# Nanobody mutations against a CheY-like receiver domain

The target is CheY, or a CheY-like receiver domain, from Spirosoma.

Target sequence: MDSLKTDQQTDTPYSPVHQHNFQKATLLVVEDQEDIWTLVHFSLKKFFPDVTLHRCANRKQVIGYLTNCLTNQTALPKLILQDLYLPQSAVGFGLLNDVRMLLGNQQQIPILVMSSSVAEADIRQAYQQGASFYIVKPQTMNRWLSLAQSLRQFWWEQGVLPLDSTGGSE

Starting nanobody, numbered sequentially along the chain: QVQLVESGGGLVQAGGSLRLSCAASGFTLNGANMAWYRQAPGKEREWVAAIFEPNDFIKYADSVKGRFTISRDNAKNTVYLQMNSLKPEDTAVYYCYVFTDEDYWGQGTQVTVSA

In silico complex, binder last:
């Protein structure tokens, strides 16, 4: 009087492909304002305890960070969360272009643009220049926490981030 | 004031070579990232080759890898694009691009590759 009512599904908590999301994982955050960085860092640290959070405050630091990863064959970030106004939008749009140029076709790291702007022109241009998603900055701590939780669940736990490219010569 | 002046374009037969130059003034190249872009008629502008600071890290678009070489001469404050084994598909206006905190574009030089 057994067995046929039992759950016949086999649960596998993590596939080998999803386990790659956590191997030497870095989330790069590009934010020039210290008070905003404090909010972002607090929120992300709560939901990403197993991921390295790396901050760049400007375009030069991002290029330097990424070129060092490529030159030294160390792990690239799995995801980039980038402000658009750094401090002007021209800098943020230039950075989108720089990152896509630097990483090329073989390193399609998602870039999530985070901005207070809801201007249609800013949104349209960000997607045209290679943003993977456009996020309007939350205005409360609870919404920052909700955003951080959603980023972990969708992009990290459910999604498959780009496979490691740290020196796969061949 | 930053100024970028491209030169070296022209008409060449397929299989030939050209060397483009981009002379910069108003800043020292040793602190800037440099790239070449091209735009064929009716197409969007696309990057071709770039030199990034630090360490002059170089990247090429797949379509030109092995045929094109980007280089820099700090003494002349000039970046070059050596283009070998040219194909008709390489026909475009080629633009010098400098990027630091701000972006600067040259006026472009025409490259035409005949069959």
């Amino acid at each position: 009087m057994d067995s046929l009512k039992t759950d016949q599904q086999t649960d596998t908590p993590y596939s080998p492909v999803h386990q790659h999301n956590f191997q030497k994982a870095t989330l790069l955050v590009v934010e020039d304002q210290e008070d905003i960085w404090t909010l972002v860092h607090f929120s992300l640290k709560k939901f990403f305890p197993d991921v390295t959070l790396h901050r760049c405050a400007n375009r030069k630091q991002v290029i330097g960070y990424l070129t060092n990863c490529l030159t030294n064959q160390t792990a690239l970030p799995k995801l980039i969360l980038q402000d658009l106004y750094l401090p002007q939008s021209a800098v943020g749009f230039g950075l989108l272009n720089d990152v896509r140029m630097l990483l090329g076709n073989q390193q399609q790291i998602p870039i999530l643009v985070m901005s207070s702007s809801v201007a249609e022109a800013d949104i349209r241009q960000a997607y045209q220049q290679g943003a993977s998603f456009y996020i309007v900055k939350p205005q409360t701590m609870n919404r920052w926490l909700s955003l951080a939780q959603s980023l972990r669940q969708f992009w990290w736990e459910q999604g498959v981030l780009p496979l490691d490219s740290t020196g796969g010569s061949e | 004031q930053v100024q970028l002046v491209e030169s070296g374009g022209g008409l060449v037969q397929a299989g030939g070579s050209l060397r483009l130059s981009c002379a910069a003034s108003g800043f020292t190249l040793n602190g800037a990232n440099m790239a070449w872009y091209r735009q064929a008629p009716g197409k969007e502008r696309e990057w071709v080759a770039a030199i990034f600071e630090p360490n002059d890290f170089i990247k090429y678009a797949d379509s030109v890898k092995g045929r094109f070489t980007i280089s820099r001469d700090n003494a002349k404050n000039t970046v070059y694009l050596q283009m070998n084994s040219l194909k008709p598909e390489d026909t475009a206006v080629y633009y010098c691009y400098v990027f630091t905190d701000e972006d600067y574009w040259g006026q472009g030089t025409q490259v035409t590759v005949s069959a």

All structures and binding effects here are model predictions, so experiments might show something different.

## Y97V

How does Y97V, in the binder's CDR3, affect the bound state?

It is predicted to destabilise it. The tyrosine only grazes the target's R59, D98 and M101, yet with valine the binder cannot be placed reliably. Such light contacts do not explain the loss, though the ring may support the binder's own structure. Y97 stays.

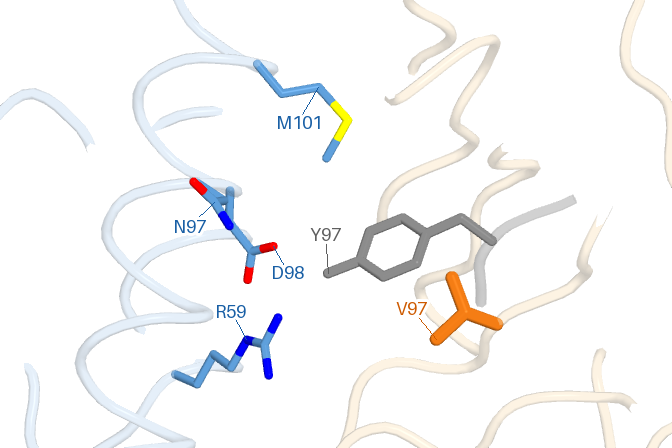
Y97V near the target's R59, N97, D98 and M101, with the old side chain gray, the new one orange and target residues blue. These views use one predicted model apiece and draw its polar contacts as dashes; the text counts only contacts that most of the models share.

## F99R and D103Q

Does the CDR3 mutant with F99R and D103Q bind more or less avidly than the best design so far?

About equally avidly, by prediction. The binder's F99 lies against the target's I63, D98 and M101, whereas arginine rests on G94. Glutamine at 103 gives up a salt bridge to the target's R59 and finds no lasting partner. Meanwhile, the binder's N33 and N55 gain hydrogen bonds to the target's D98 and T67. Gains and losses may cancel, and neither mutation is kept.

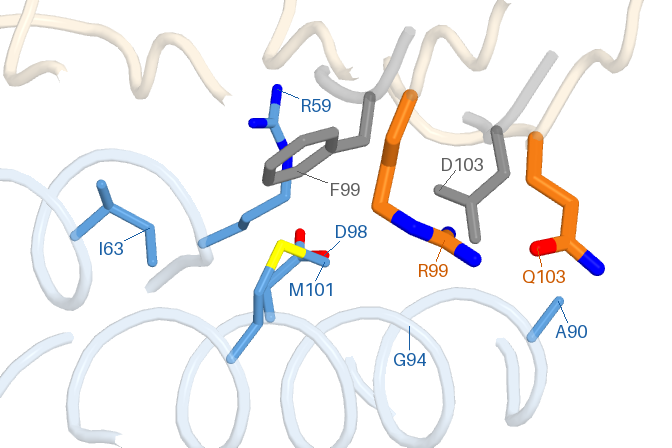
F99R and D103Q with the target's R59, I63, A90, G94, D98 and M101.

## F99Y

How does F99Y alter the interaction between binder and target?

It leaves the predicted interaction essentially unaltered. Tyrosine still meets the target's I63 and D98, trades M101 for R59, and hydrogen-bonds to D98. A new hydrogen bond need not bring a gain, since polar groups must shed water to form it. F99 stays.

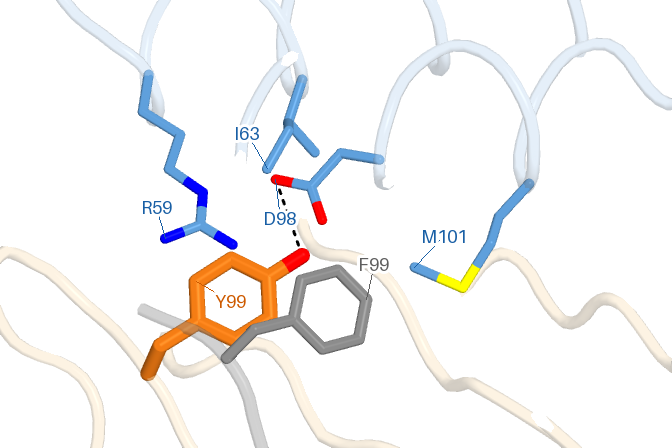
F99Y beside the target's R59, I63, D98 and M101.

## F52M and E53Q

In which direction do the CDR2 mutations F52M and E53Q push binding?

Sharply downward in the model. The binder's F52 nestles among the target's I63, T67, M101 and L102, while E53 only brushes I63 and T67. The mutant has no dependable bound position. Losing the ring is the likelier cause, but this pair cannot separate the two effects. Both are dropped.

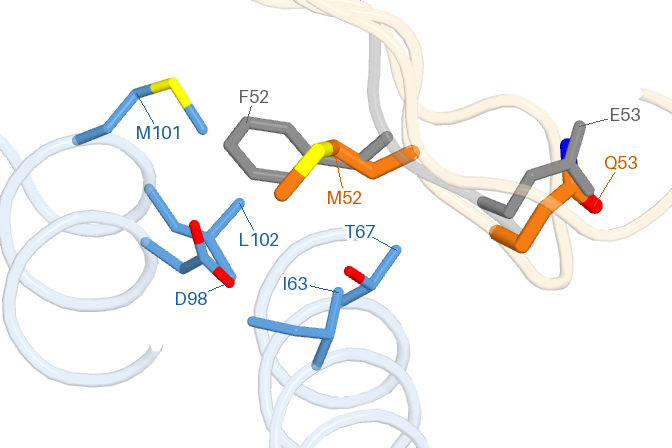
F52M and E53Q with the target's I63, T67, D98, M101 and L102.

## K59L

Should I prioritize K59L, in CDR2, when choosing which binders to make?

No, predicted binding falls steeply. The binder's lysine lies against the target's L102, and with leucine no convincing complex emerges. Leucine might seem a natural partner for another leucine, but lysine offers a longer, flexible hydrocarbon stem with a charged tip, and either feature may matter. K59 stays.

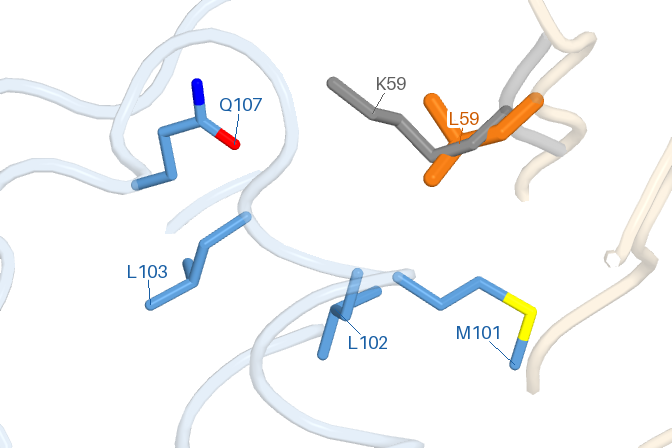
K59L near the target's M101, L102, L103 and Q107.

## F57Y

How would you characterise the impact of F57Y, in CDR2, on the bound state?

The modelled bound state is stabilised. Both rings sit against the target's T67, L70 and L102, while the binder's N33 and F99 lose touch with the target's I63. These contacts do not account for the gain, although a hydroxyl may suit a partly exposed ring. This mutant becomes the best design so far.

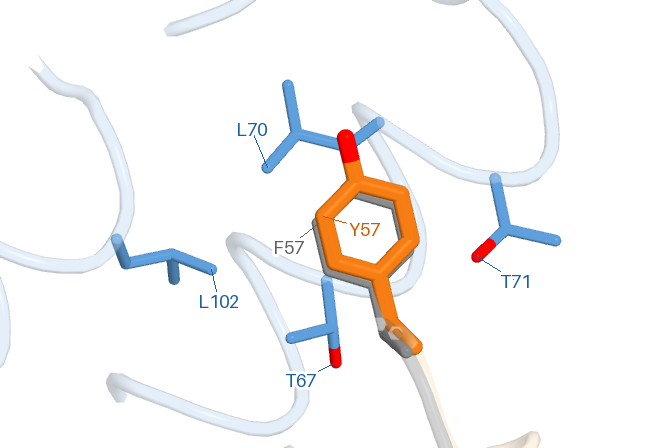
F57Y beside the target's T67, L70, T71 and L102.

## A35F

Does the CDR1 mutant A35F bind more or less avidly than the best design so far?

Less avidly, the model predicts. Alanine hardly reaches the target's M101, and phenylalanine presses against it. However, the binder's Y37 loses M101, F52 loses the target's T67, and F99 shifts from the target's D98 to G94. The ring seems to crowd its neighbours, at a cost that new hydrogen bonds from the binder's N33 and N55 do not repay. A35 stays.

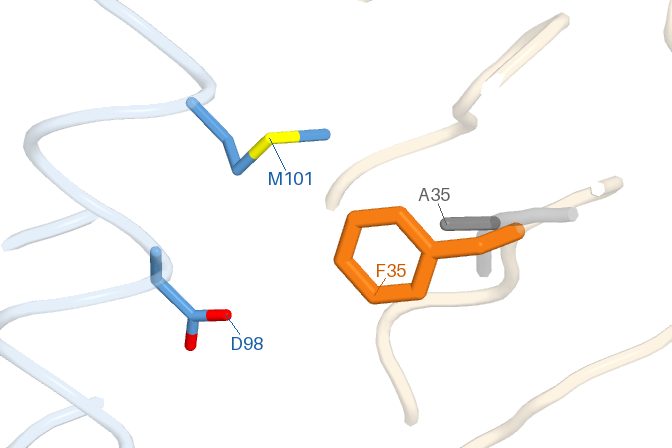
A35F with the target's D98 and M101.

## E53T

What does E53T do to the interaction?

The computed interaction is about the same. In the best design so far, the binder's E53 hydrogen-bonds to the target's T67 through its backbone. Threonine keeps that bond, which does not require a particular side chain. The mutation is not adopted.

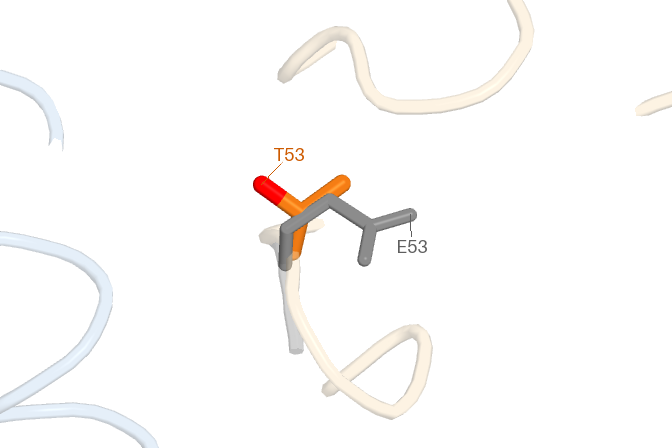
E53T, with no target residue near enough to be drawn.

## P54Q and F99H

Which way do P54Q, in CDR2, and F99H, in CDR3, push binding?

A long way down, by prediction. The binder's P54 rests on the target's G64 and its F99 on D98, but the mutant cannot be docked with any certainty. One mutation frees the backbone from proline's constraint and the other introduces a smaller, more polar ring. Either could be responsible, and neither is kept.

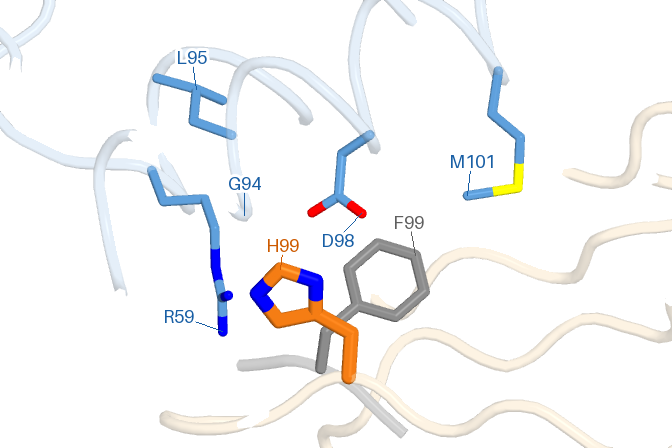
F99H with the target's R59, G94, L95, D98 and M101.

## P54A

Should P54A be a priority?

No, expected binding drops greatly. With alanine replacing the proline that covers the target's G64, the model again finds no reliable arrangement. Glycine leaves room on a helix for a close approach, and proline probably both fills that room and holds CDR2 in shape. Its loss could also explain the P54Q pair's result. P54 stays.

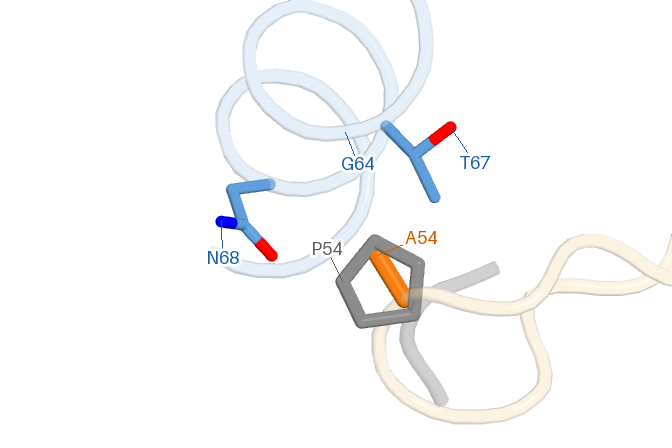
P54A near the target's G64, T67 and N68.

## F52M

How does F52M on its own affect the bound state?

It strongly destabilises the predicted complex. The phenylalanine spans the target's I63, T67, M101 and L102, and methionine yields no trustworthy binding position even with the binder's E53 intact. Methionine is hydrophobic too, so this patch apparently needs the breadth and rigidity of a ring. F52 stays.

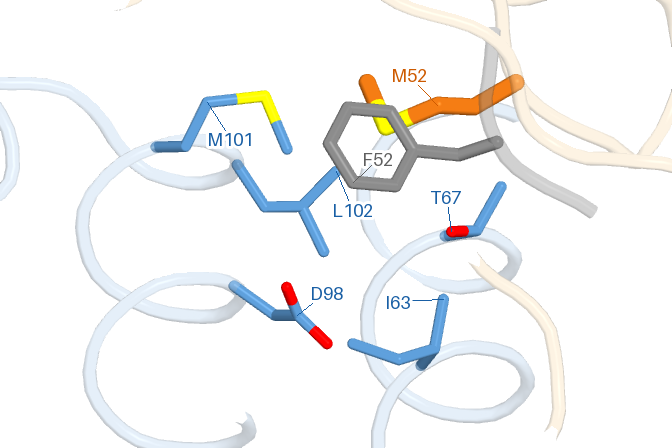
F52M among the target's I63, T67, D98, M101 and L102.

## Y57G

Does the Y57G mutant bind more or less avidly than the best design so far?

Far less avidly in the prediction. Glycine removes the ring covering the target's T67, L70 and L102, and the binder's placement becomes uncertain. It may also loosen the loop. Since phenylalanine and tyrosine both support a complex, aromatic bulk appears important here. Y57 stays.

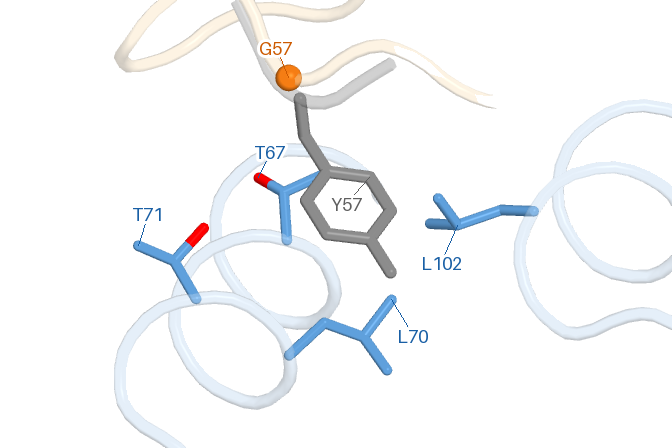
Y57G laid onto the earlier design's pose, with the target's T67, L70, T71 and L102.

## E53N

How does E53N change the interaction?

Hardly at all, as modelled. The backbone hydrogen bond to the target's T67 disappears, and asparagine merely skims I63, G64 and T67. That bond thus seems dispensable, and binder position 53 tolerant of different polar residues. The best design so far is unchanged.

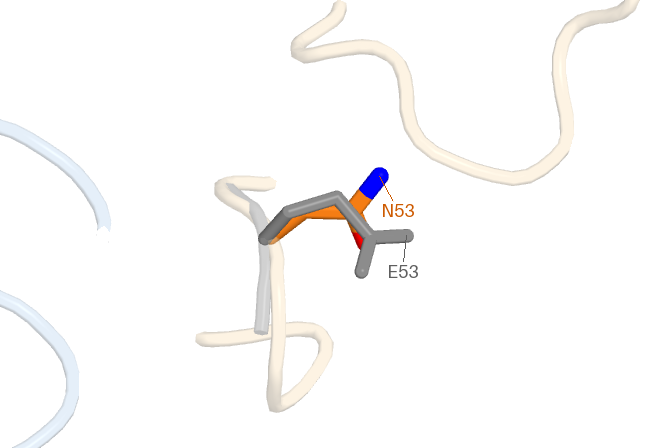
E53N, with no target residue close enough to be shown.

## D101F

In which direction does D101F, in CDR3, push binding?

Downward, according to the model. The binder's aspartate has only glancing contact with the target's R59 and V91, whereas phenylalanine leans on K60. The new contact may be poor compensation for removing a negative charge near two positive residues. D101 stays.

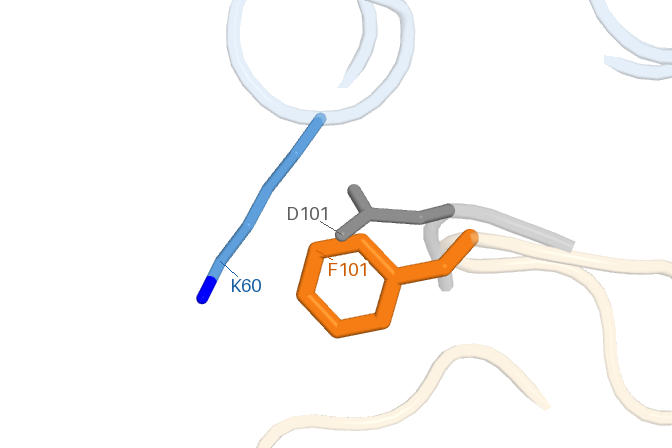
D101F beside the target's K60.

## D101H

Should I put D101H high on my list?

No, predicted binding falls. Histidine loses the aspartate's faint contacts without making any lasting ones, and the binder's Y37 parts from the target's M101. Both replacements at binder position 101 add bulk and remove the charge, so a small acidic residue may fit best. The aspartate is retained.

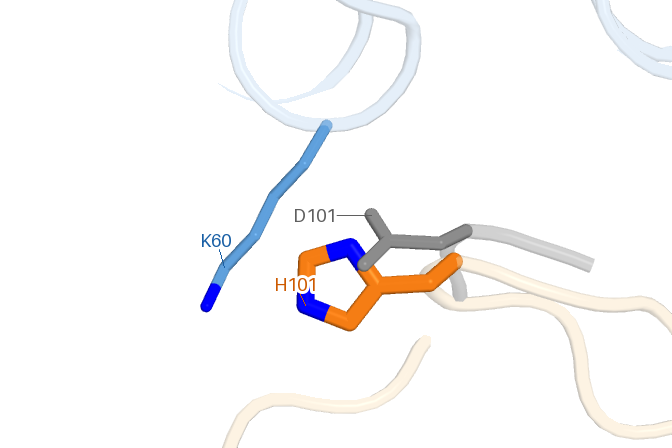
D101H near the target's K60.

## E53D and T100E

What impact do E53D, in CDR2, and T100E, in CDR3, have on the bound state?

Together they are predicted to stabilise it. The binder's T100 scarcely meets the target's R59, but glutamate lies along K60 and forms a salt bridge with it. Aspartate at 53 loses the backbone bond to the target's T67 and lightly touches K60, I63, G64 and T67. The binder's G31 also gains a backbone hydrogen bond to the target's K60.

Matching acidic side chains to this basic patch plausibly helps, although neither mutation is tested alone. Both are carried into the new best design so far.

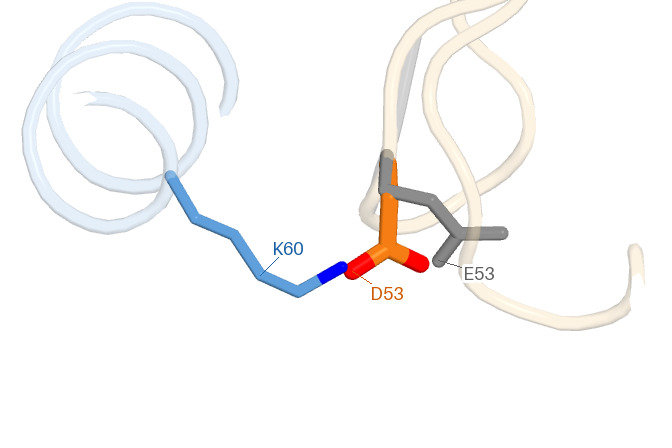
E53D with the target's K60.

## D103M

Does the D103M mutant bind more or less avidly than the best design so far?

Much more avidly, the model predicts. The binder's aspartate forms a salt bridge with the target's R59, whereas methionine settles against F93, G94 and N97, and the binder shifts position. Its G31 backbone now hydrogen-bonds to the target's R59 instead of K60, and its N33 leaves the target's I63 to hydrogen-bond with D98.

Burying a flexible, nonpolar side chain against this helix probably outweighs the lost charge pair. Glutamine, tried earlier alongside F99R, found no such foothold. D103M is kept.

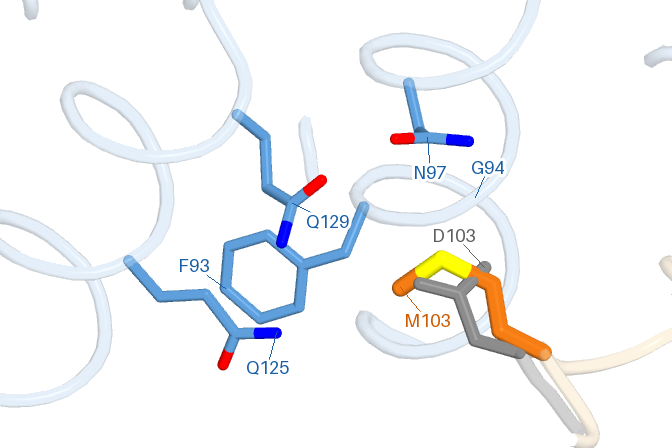
D103M with the target's F93, G94, N97, Q125 and Q129, the old binder laid onto the new pose.

## The resulting design

Which design comes out best overall?

The one carrying F57Y, E53D, T100E and D103M. It is predicted to bind far better than the starting nanobody, and its interface is modelled with confidence.

Final sequence: QVQLVESGGGLVQAGGSLRLSCAASGFTLNGANMAWYRQAPGKEREWVAAIFDPNDYIKYADSVKGRFTISRDNAKNTVYLQMNSLKPEDTAVYYCYVFEDEMYWGQGTQVTVSA

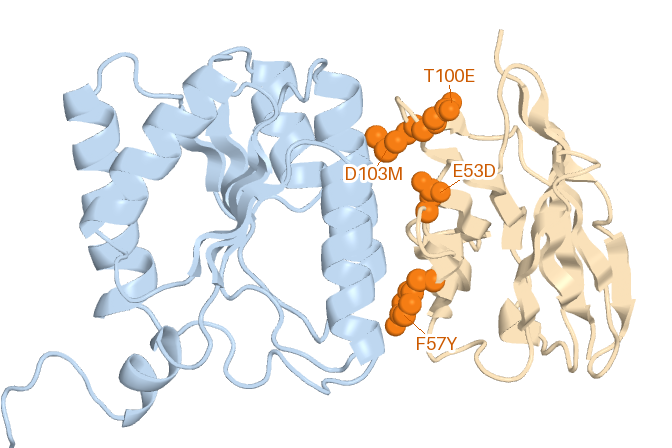
The whole final complex, with the target pale blue, the binder pale orange and side chains that differ from the start as orange spheres.

## What the target wants

What do the predictions favor in a binder?

They favor rings over the helical surface formed by the target's I63, T67, L70, M101 and L102. On the binder, that means phenylalanine at 52 and tyrosine at 57, supported by P54 over the target's G64 and K59 against its L102. The binder's Y37 and W47 flank the target's M101, with a small alanine preferred at 35.

Along the helix holding the target's F93 to D98, they favor methionine at binder position 103 and tyrosine at 97, which in the final model hydrogen-bonds to the target's N97 and D98. Phenylalanine at 99 lies against this helix too, and tyrosine does about as well in the starting design.

Near the target's R59 and K60, they favor acidic residues at binder positions 53, 100 and 101. In the final model, D53 forms salt bridges with both, while E100 reaches R59 through its backbone, so the exact pairings depend on the pose.

The predictions argue against removing the rings at binder positions 52, 57 and 97, replacing P54, swapping K59 for leucine, or adding rings at 35 or 101.